# Tuning a minibinder against a DUF1840 protein

The starting design was a helical minibinder of 91 residues, modelled with its second helix lying across strands and helices of a DUF1840 domain-containing protein from Pseudomonadota. All structures and binding effects described here were inferred by computation, and none was observed in an experiment.

Target sequence: MLYKFKSRATSDLIMLEPVGRRVLQIVGKAPDDAHGIITVEQIPAAIAALQKAVDEEEAGQAAPGDQAADGTAEEPREPSERIWLRQRVAPFIDMLQTSVAQGREVTW

Starting binder: ELLRKVKRSRRAYRKLKKIFLKLKAKHPYAPEMTYIQGQLVLNLEILNAFVSDIENEGVTPEEEKEILEILEEFRRTHASLVAQIIEKFFN

In silico complex, binder last:
Amino acid sequence: MLYKFKSRATSDLIMLEPVGRRVLQIVGKAPDDAHGIITVEQIPAAIAALQKAVDEEEAGQAAPGDQAADGTAEEPREPSERIWLRQRVAPFIDMLQTSVAQGREVTW
Amino acid sequence: ELLRKVKRSRRAYRKLKKIFLKLKAKHPYAPEMTYIQGQLVLNLEILNAFVSDIENEGVTPEEEKEILEILEEFRRTHASLVAQIIEKFFN
Repeated sequence: MLYKFKSRATSDLIMLEPVGRRVLQIVGKAPDDAHGIITVEQIPAAIAALQKAVDEEEAGQAAPGDQAADGTAEEPREPSERIWLRQRVAPFIDMLQTSVAQGREVTW
Repeated sequence: ELLRKVKRSRRAYRKLKKIFLKLKAKHPYAPEMTYIQGQLVLNLEILNAFVSDIENEGVTPEEEKEILEILEEFRRTHASLVAQIIEKFFN
């Protein structure tokens, strides 16, 4: 199952259901809704919530090369396999920013 | 065959992601880099899910039509990401 986010200001943005549900939870929308809306008035708060969630995830990790766990991690990680929330939400934030700039809502 | 088309798109995105990560390592930060990486990651996750669905469960004619439409959109997105990468790293 896929989420498809739409705005008259941008092209559609498609996400796998687990990713879309997480994004909707972060912005305070019901993740079980088959359809929904982020109104123009709600966009600034949605962007702020997404940025806050990104900052919280990154703050929960030690800075690279500083407070690296000295054996508390269970498994070594492959160098480029970690997918941070920042990367996953960046296209959605871009959609929200473009939409608010043009006075358009985001729907799904 | 549908599976072959999905794997072709996935291979194109994998190759572009590999090139992008090498270029990103030489340029440690720009906001556009986060967007480009995000699109590559999101679309690859979808392409991987399509391969899995086709190989393990098969797809209905309606699902096949939707997947083909998404592949066409992903081809256009791929071209756009290539253009953005060229502009950021080679101009």

At one end of helix 2, binder Thr34, Tyr35, Gln37 and Gln39 rested on a helical stretch of the target running from Arg86 to Asp94. In the middle, binder Val41 met target Ile83, binder Leu42 lay against target Pro91, and binder Glu45 formed a salt bridge with target Arg88. Farther along, binder Ile46, Ala49 and Phe50 covered a hydrophobic patch on the target's strands, made of Leu2, Ile14, Met15 and Leu16. Binder Ile70 reached the same Ile14 from helix 3.

Each candidate was built from the best design so far, called the parent, and compared with it. All swaps were in the binder.

## The middle of helix 2

The first candidate combined G38N and L42I, and it ranked far worse than the parent. Binder Gly38 had only grazed target Gln87 and Pro91, while Leu42 had sat against that proline. The model could not place the variant with confidence, so there were no new contacts to read. Adding a side chain at 38 or moving the branch point at 42 may have spoiled a close fit, but the two effects could not be separated.

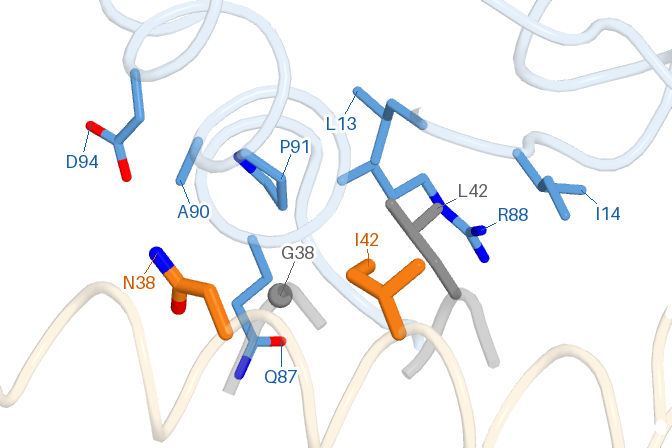
G38N and L42I, with old side chains in gray, new ones in orange and target residues in blue, including Gln87, Arg88 and Pro91. Here and below, any dashes link polar atoms that lie close in one sampled model; some don't hold up in repeat predictions, and the text doesn't count them.

E45N was predicted to be strongly deleterious. The salt bridge to target Arg88 disappeared, and the shorter, uncharged Asn45 scarcely reached that arginine or target Leu16. Elsewhere, binder Leu42 gained contact with Arg88, and binder Ile46 lost target Leu2. The missing charge pair was the likeliest cause of the drop.

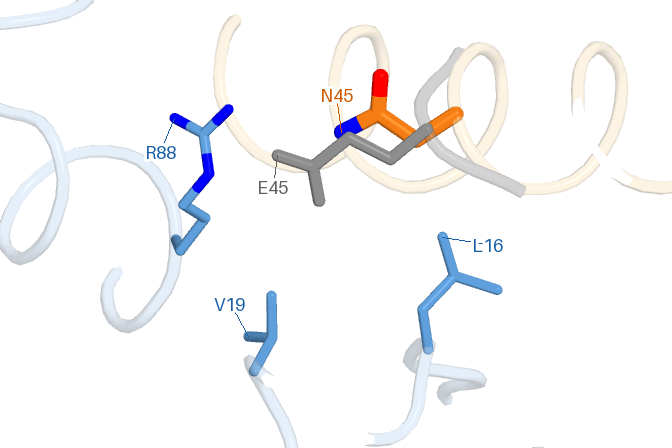
E45N beside target Leu16, Val19 and Arg88.

## Along the target's strands

I70L was predicted to be neutral and was not kept. Leucine lay against target Ile14 just as isoleucine had, which suggested that this helix 3 position accepted either shape of a medium-sized hydrophobic side chain.

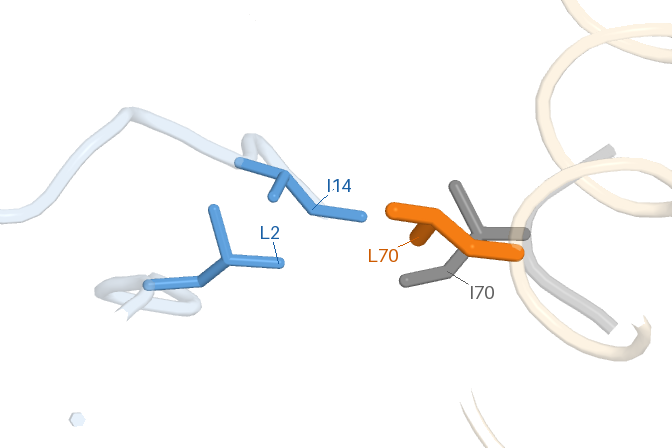
I70L with target Leu2 and Ile14.

With I70W, predicted affinity fell. The tryptophan retained target Ile14 and extended to target Leu2 and Lys4, while binder Leu42 picked up target Arg88. These added contacts did not explain the loss, though the large ring may have been awkward to accommodate.

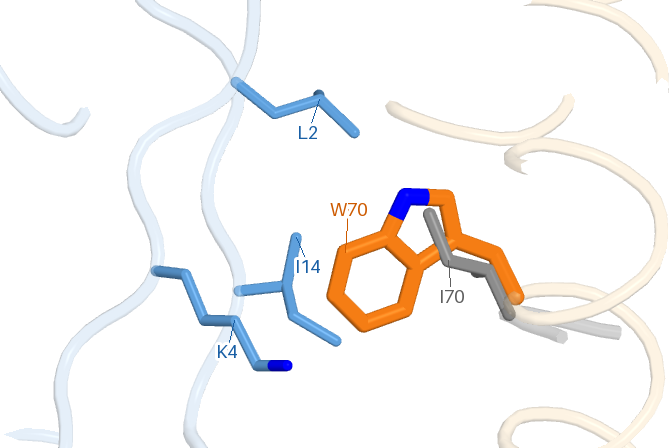
I70W with target Leu2, Lys4 and Ile14.

The L42Q candidate was less likely to bind, by the model. Binder Gln42 gave up the leucine's contact with target Pro91, leaning instead on target Met15 and hydrogen bonding to the backbone of target Ile14. An amide must shed water to enter a largely nonpolar site, and the new bond probably did not repay that cost.

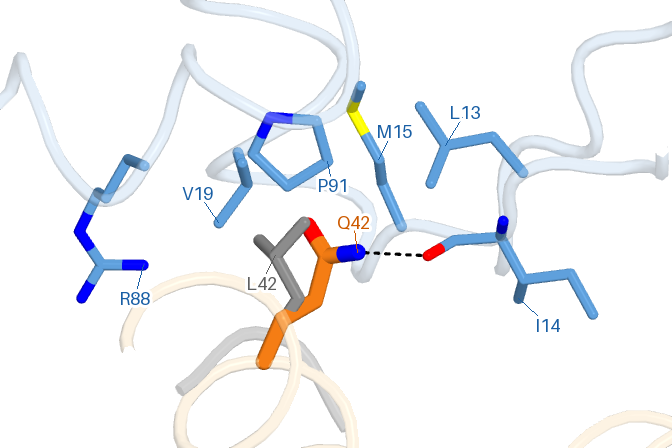
L42Q among target Ile14, Met15, Arg88 and Pro91.

E66D left the ranking essentially unchanged, and the parent stayed. In helix 3, binder Glu66 had only brushed target Leu2, and the shorter aspartate made no lasting contact. Binder Leu42 gained target Met15 without evident benefit. Shortening a side chain so loosely engaged appeared to cost little.

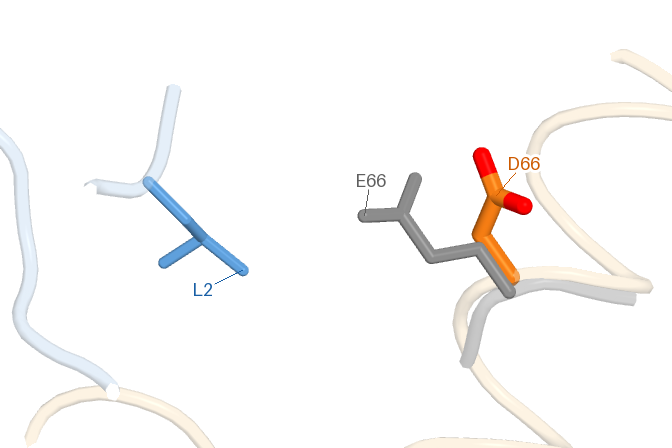
E66D near target Leu2.

I46V was predicted to stabilize the complex, and this candidate became the parent. Binder Ile46 had touched target Leu2, Ile14, Met15 and Leu16. Valine, one carbon smaller, kept Leu2 and Leu16, while binder Leu42 took up Met15. The trimmed side chain may have let helix 2 settle more comfortably onto the strands. The new Leu42 contact was unlikely to be the whole reason, since it had also appeared with E66D.

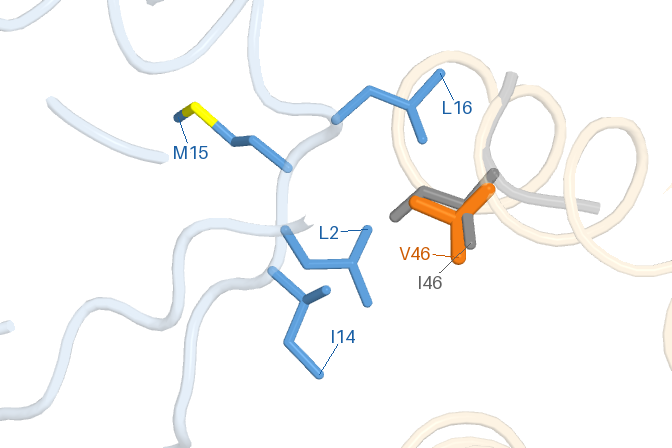
I46V against target Leu2, Ile14, Met15 and Leu16.

## The centre of the interface and its flanks

E45F ranked worse than the new parent. There, binder Glu45 both lay against target Leu16 and paired with target Arg88. Phenylalanine kept Leu16 and added target Ile83, but could not form the salt bridge. Its extra nonpolar contact seemed to be incomplete compensation for the charge.

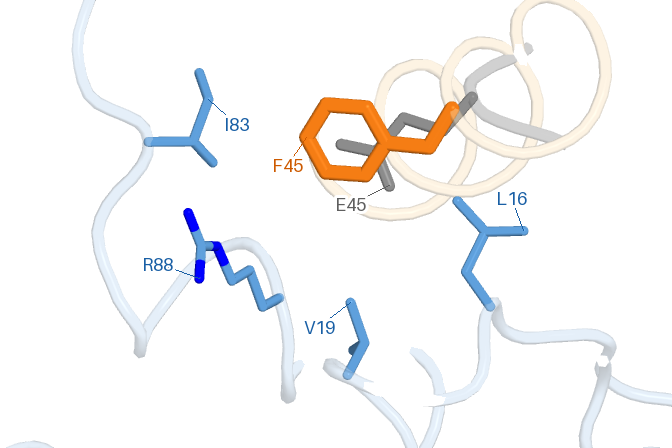
E45F among target Leu16, Val19, Ile83 and Arg88.

The swap N43F was predicted to destabilize the complex. Binder Asn43 had been at the very edge of target Ile14, whereas the phenylalanine pressed on target Leu13 and Ile14. At the same time, binder Thr34, Tyr35 and Gln37 lost their respective contacts with target Arg86, Pro91 and Gln87, and binder Glu73 came close to the like-charged target Asp12. The ring may have acted as a wedge, gaining local packing while loosening the start of helix 2.

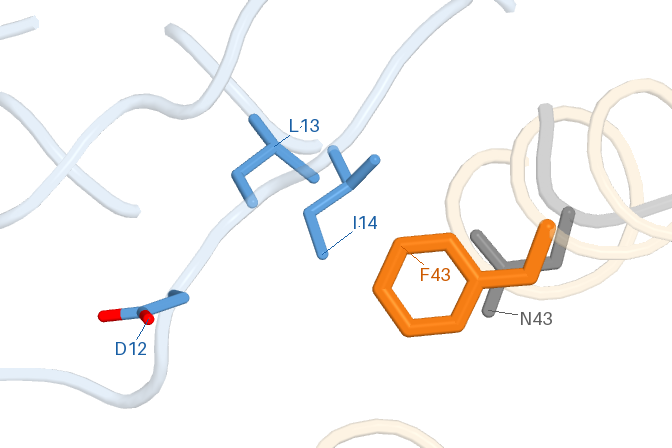
N43F beside target Asp12, Leu13 and Ile14.

Together, E45I and I70L made binding far less likely, by the model. No reliable placement emerged to show what became of binder Glu45's contacts with target Leu16 and Arg88, or binder Ile70's with target Ile14. Because I70L had been neutral in the earlier parent, suspicion fell on the loss of the glutamate, although this pair alone could not establish that.

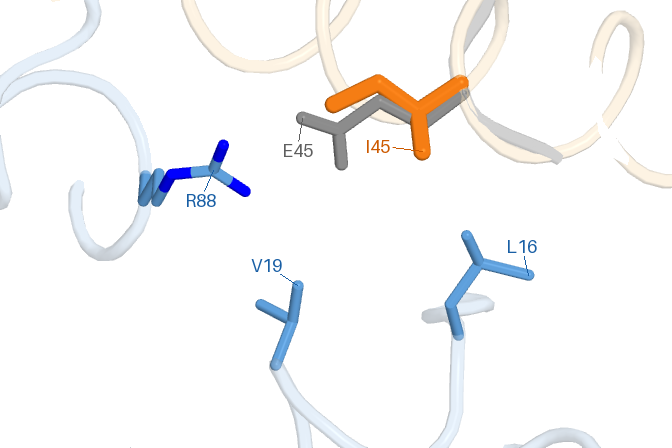
E45I, with the variant laid onto the parent's pose, near target Leu16, Val19 and Arg88.

Predicted affinity fell sharply for L42E with E66Q. Binder Leu42 had rested on target Met15 and Pro91, but Glu42 only skimmed target Lys4. Binder Gln66 formed hydrogen bonds to the backbone of target Met1 and Glu17, in place of faint contacts with target Leu2 and Lys4. The whole binder shifted: its Val46 gained target Ile14, while its Gln37 and Ala49 lost target Gln87 and Leu16. A charge at the nonpolar site of Leu42 was a plausible cause, though neither swap was tested alone.

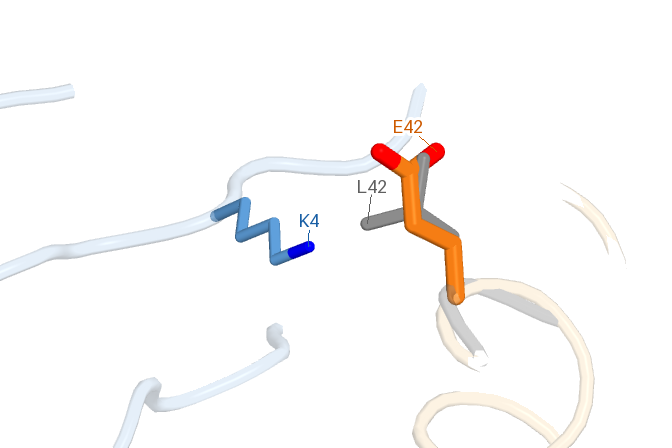
L42E near target Lys4, with the parent laid onto the new pose.

E45I on its own ranked far worse. Isoleucine preserved the contact with target Leu16 but offered nothing to pair with target Arg88, and it needed no help from I70L to cause a large drop. Asparagine, phenylalanine and isoleucine had now all fallen short of glutamate, pointing to the salt bridge as the feature that mattered.

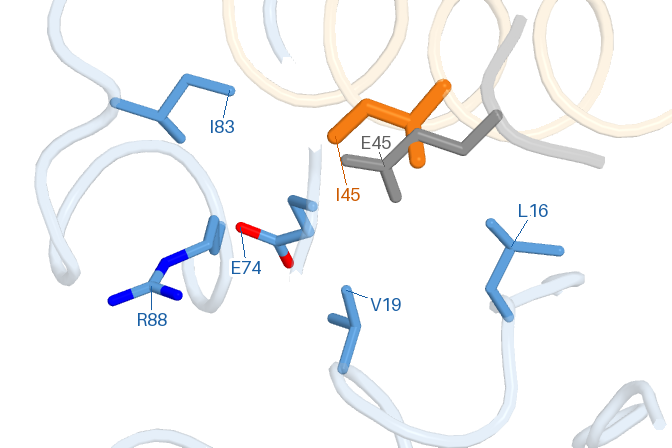
E45I with target Leu16, Val19, Ile83 and Arg88.

## Helix 2 and the neighbouring helix 1

T34D was predicted to be strongly beneficial and was carried forward alongside I46V. Binder Thr34 had lain against target Arg86 and Ala90. Aspartate instead contacted target Arg86 and Gln87 and made a hydrogen bond to the glutamine. That bond probably contributed, and a negative charge may also have suited the nearby arginine, although no salt bridge was modelled.

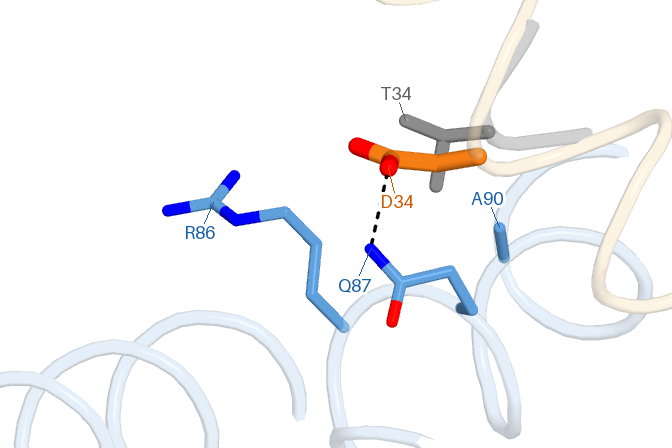
T34D beside target Arg86, Gln87 and Ala90.

A candidate carrying K17T and D34T ranked worse than this parent. Binder position 17, in helix 1, had no persistent target contact with either side chain. The restored Thr34 touched target Arg86, Gln87 and Ala90 but lacked the hydrogen bond to Gln87, making the reversal the more likely source of the loss.

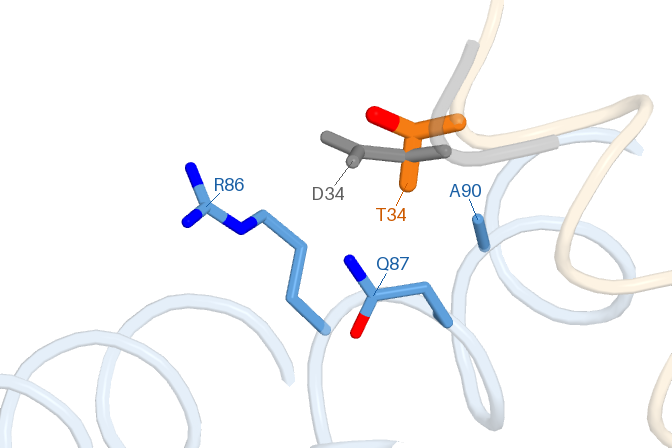
D34T beside target Arg86, Gln87 and Ala90.

L42R was predicted to destabilize the complex severely. The parent's leucine had fitted against target Met15 and Pro91, and with arginine the model found no dependable binding arrangement. A long, charged side chain presumably suited that nonpolar site poorly, especially with target Arg88 nearby. Every candidate that replaced Leu42 had lost ground.

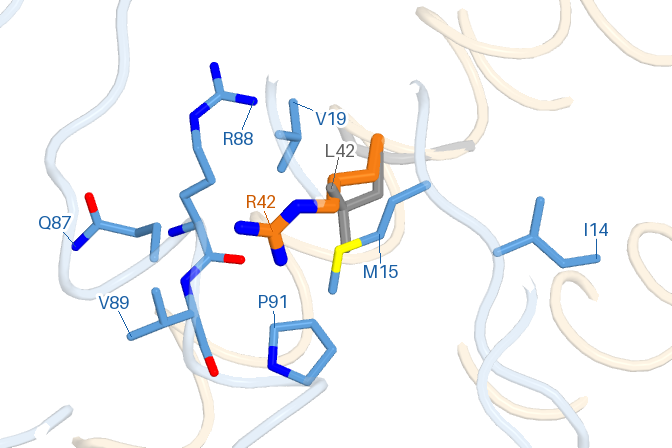
L42R, with the variant laid onto the parent's pose, among target Met15, Gln87, Arg88 and Pro91.

K17T alone made no appreciable difference to predicted binding and was not retained. Neither lysine nor threonine engaged the target steadily. This supported attributing the earlier loss with K17T and D34T to the removal of binder Asp34.

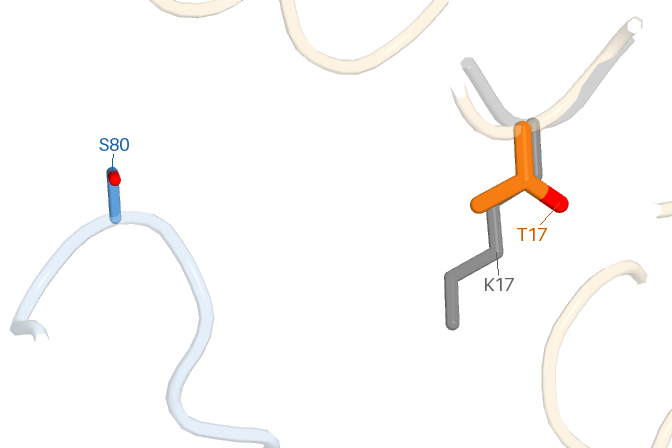
K17T shown with target Ser80.

## Helix 3 and the amino terminus

With E1G and E73L, predicted affinity rose, and both swaps were kept. Binder position 1 made no sustained target contact before or after. Binder Glu73 had hovered at the edge of target Ser11 and Asp12, whereas Leu73 settled against target Asp12 and Ile14. Binder Glu66 also gained packing and a salt bridge with target Lys4, while binder Ile70 lost target Ile14. Replacing an acid near Asp12 with a hydrophobic group could have eased repulsion and improved packing, but E73L was not tested apart from E1G.

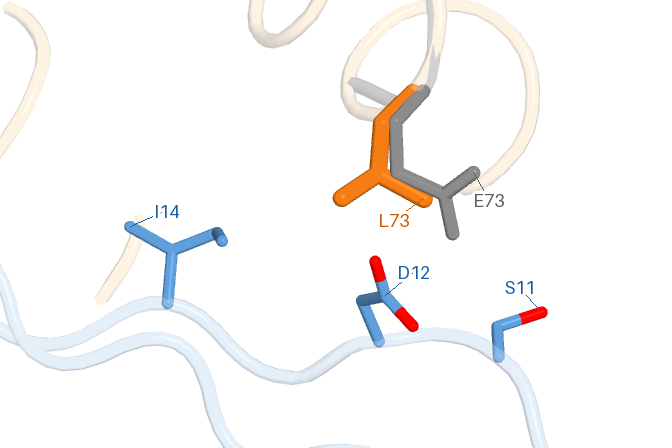
E73L with target Ser11, Asp12 and Ile14.

## The whole interface

The best design overall carried E1G, T34D, I46V and E73L. It ranked far better than the start, and its interface was predicted with confidence.

Final binder: GLLRKVKRSRRAYRKLKKIFLKLKAKHPYAPEMDYIQGQLVLNLEVLNAFVSDIENEGVTPEEEKEILEILELFRRTHASLVAQIIEKFFN

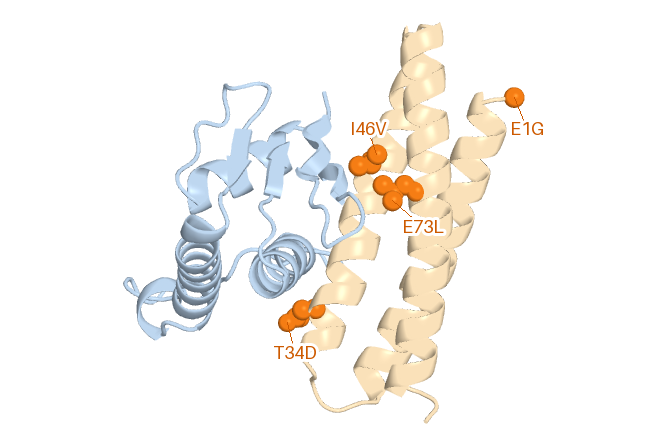
The final complex, with the target in pale blue, the binder in pale orange and side chains that differ from the start as orange spheres.

The predictions favored a binder whose second helix carried most of the interface. They preferred aspartate at 34 to hydrogen bond with target Gln87, leucine at 42 against target Met15 and Pro91, and glutamate at 45 to pair with target Arg88. At 46, a compact valine suited the patch of target Leu2, Ile14 and Leu16. Binder Tyr35, Gln37, Gln39, Val41, Ala49 and Phe50 completed this face but were never varied. On helix 3, the favored arrangement placed binder Leu73 and Phe74 on target Ile14 and paired binder Glu66 with target Lys4.

The model disfavored removing the charge at binder position 45, putting polar or charged groups at 42, and introducing large aromatic rings at 43 or 70. Changing Gly38 and Leu42 together was also costly. Added contact alone was a poor guide: the predictions favored modest hydrophobic side chains on the target's nonpolar patches, with acids placed beside its basic residues.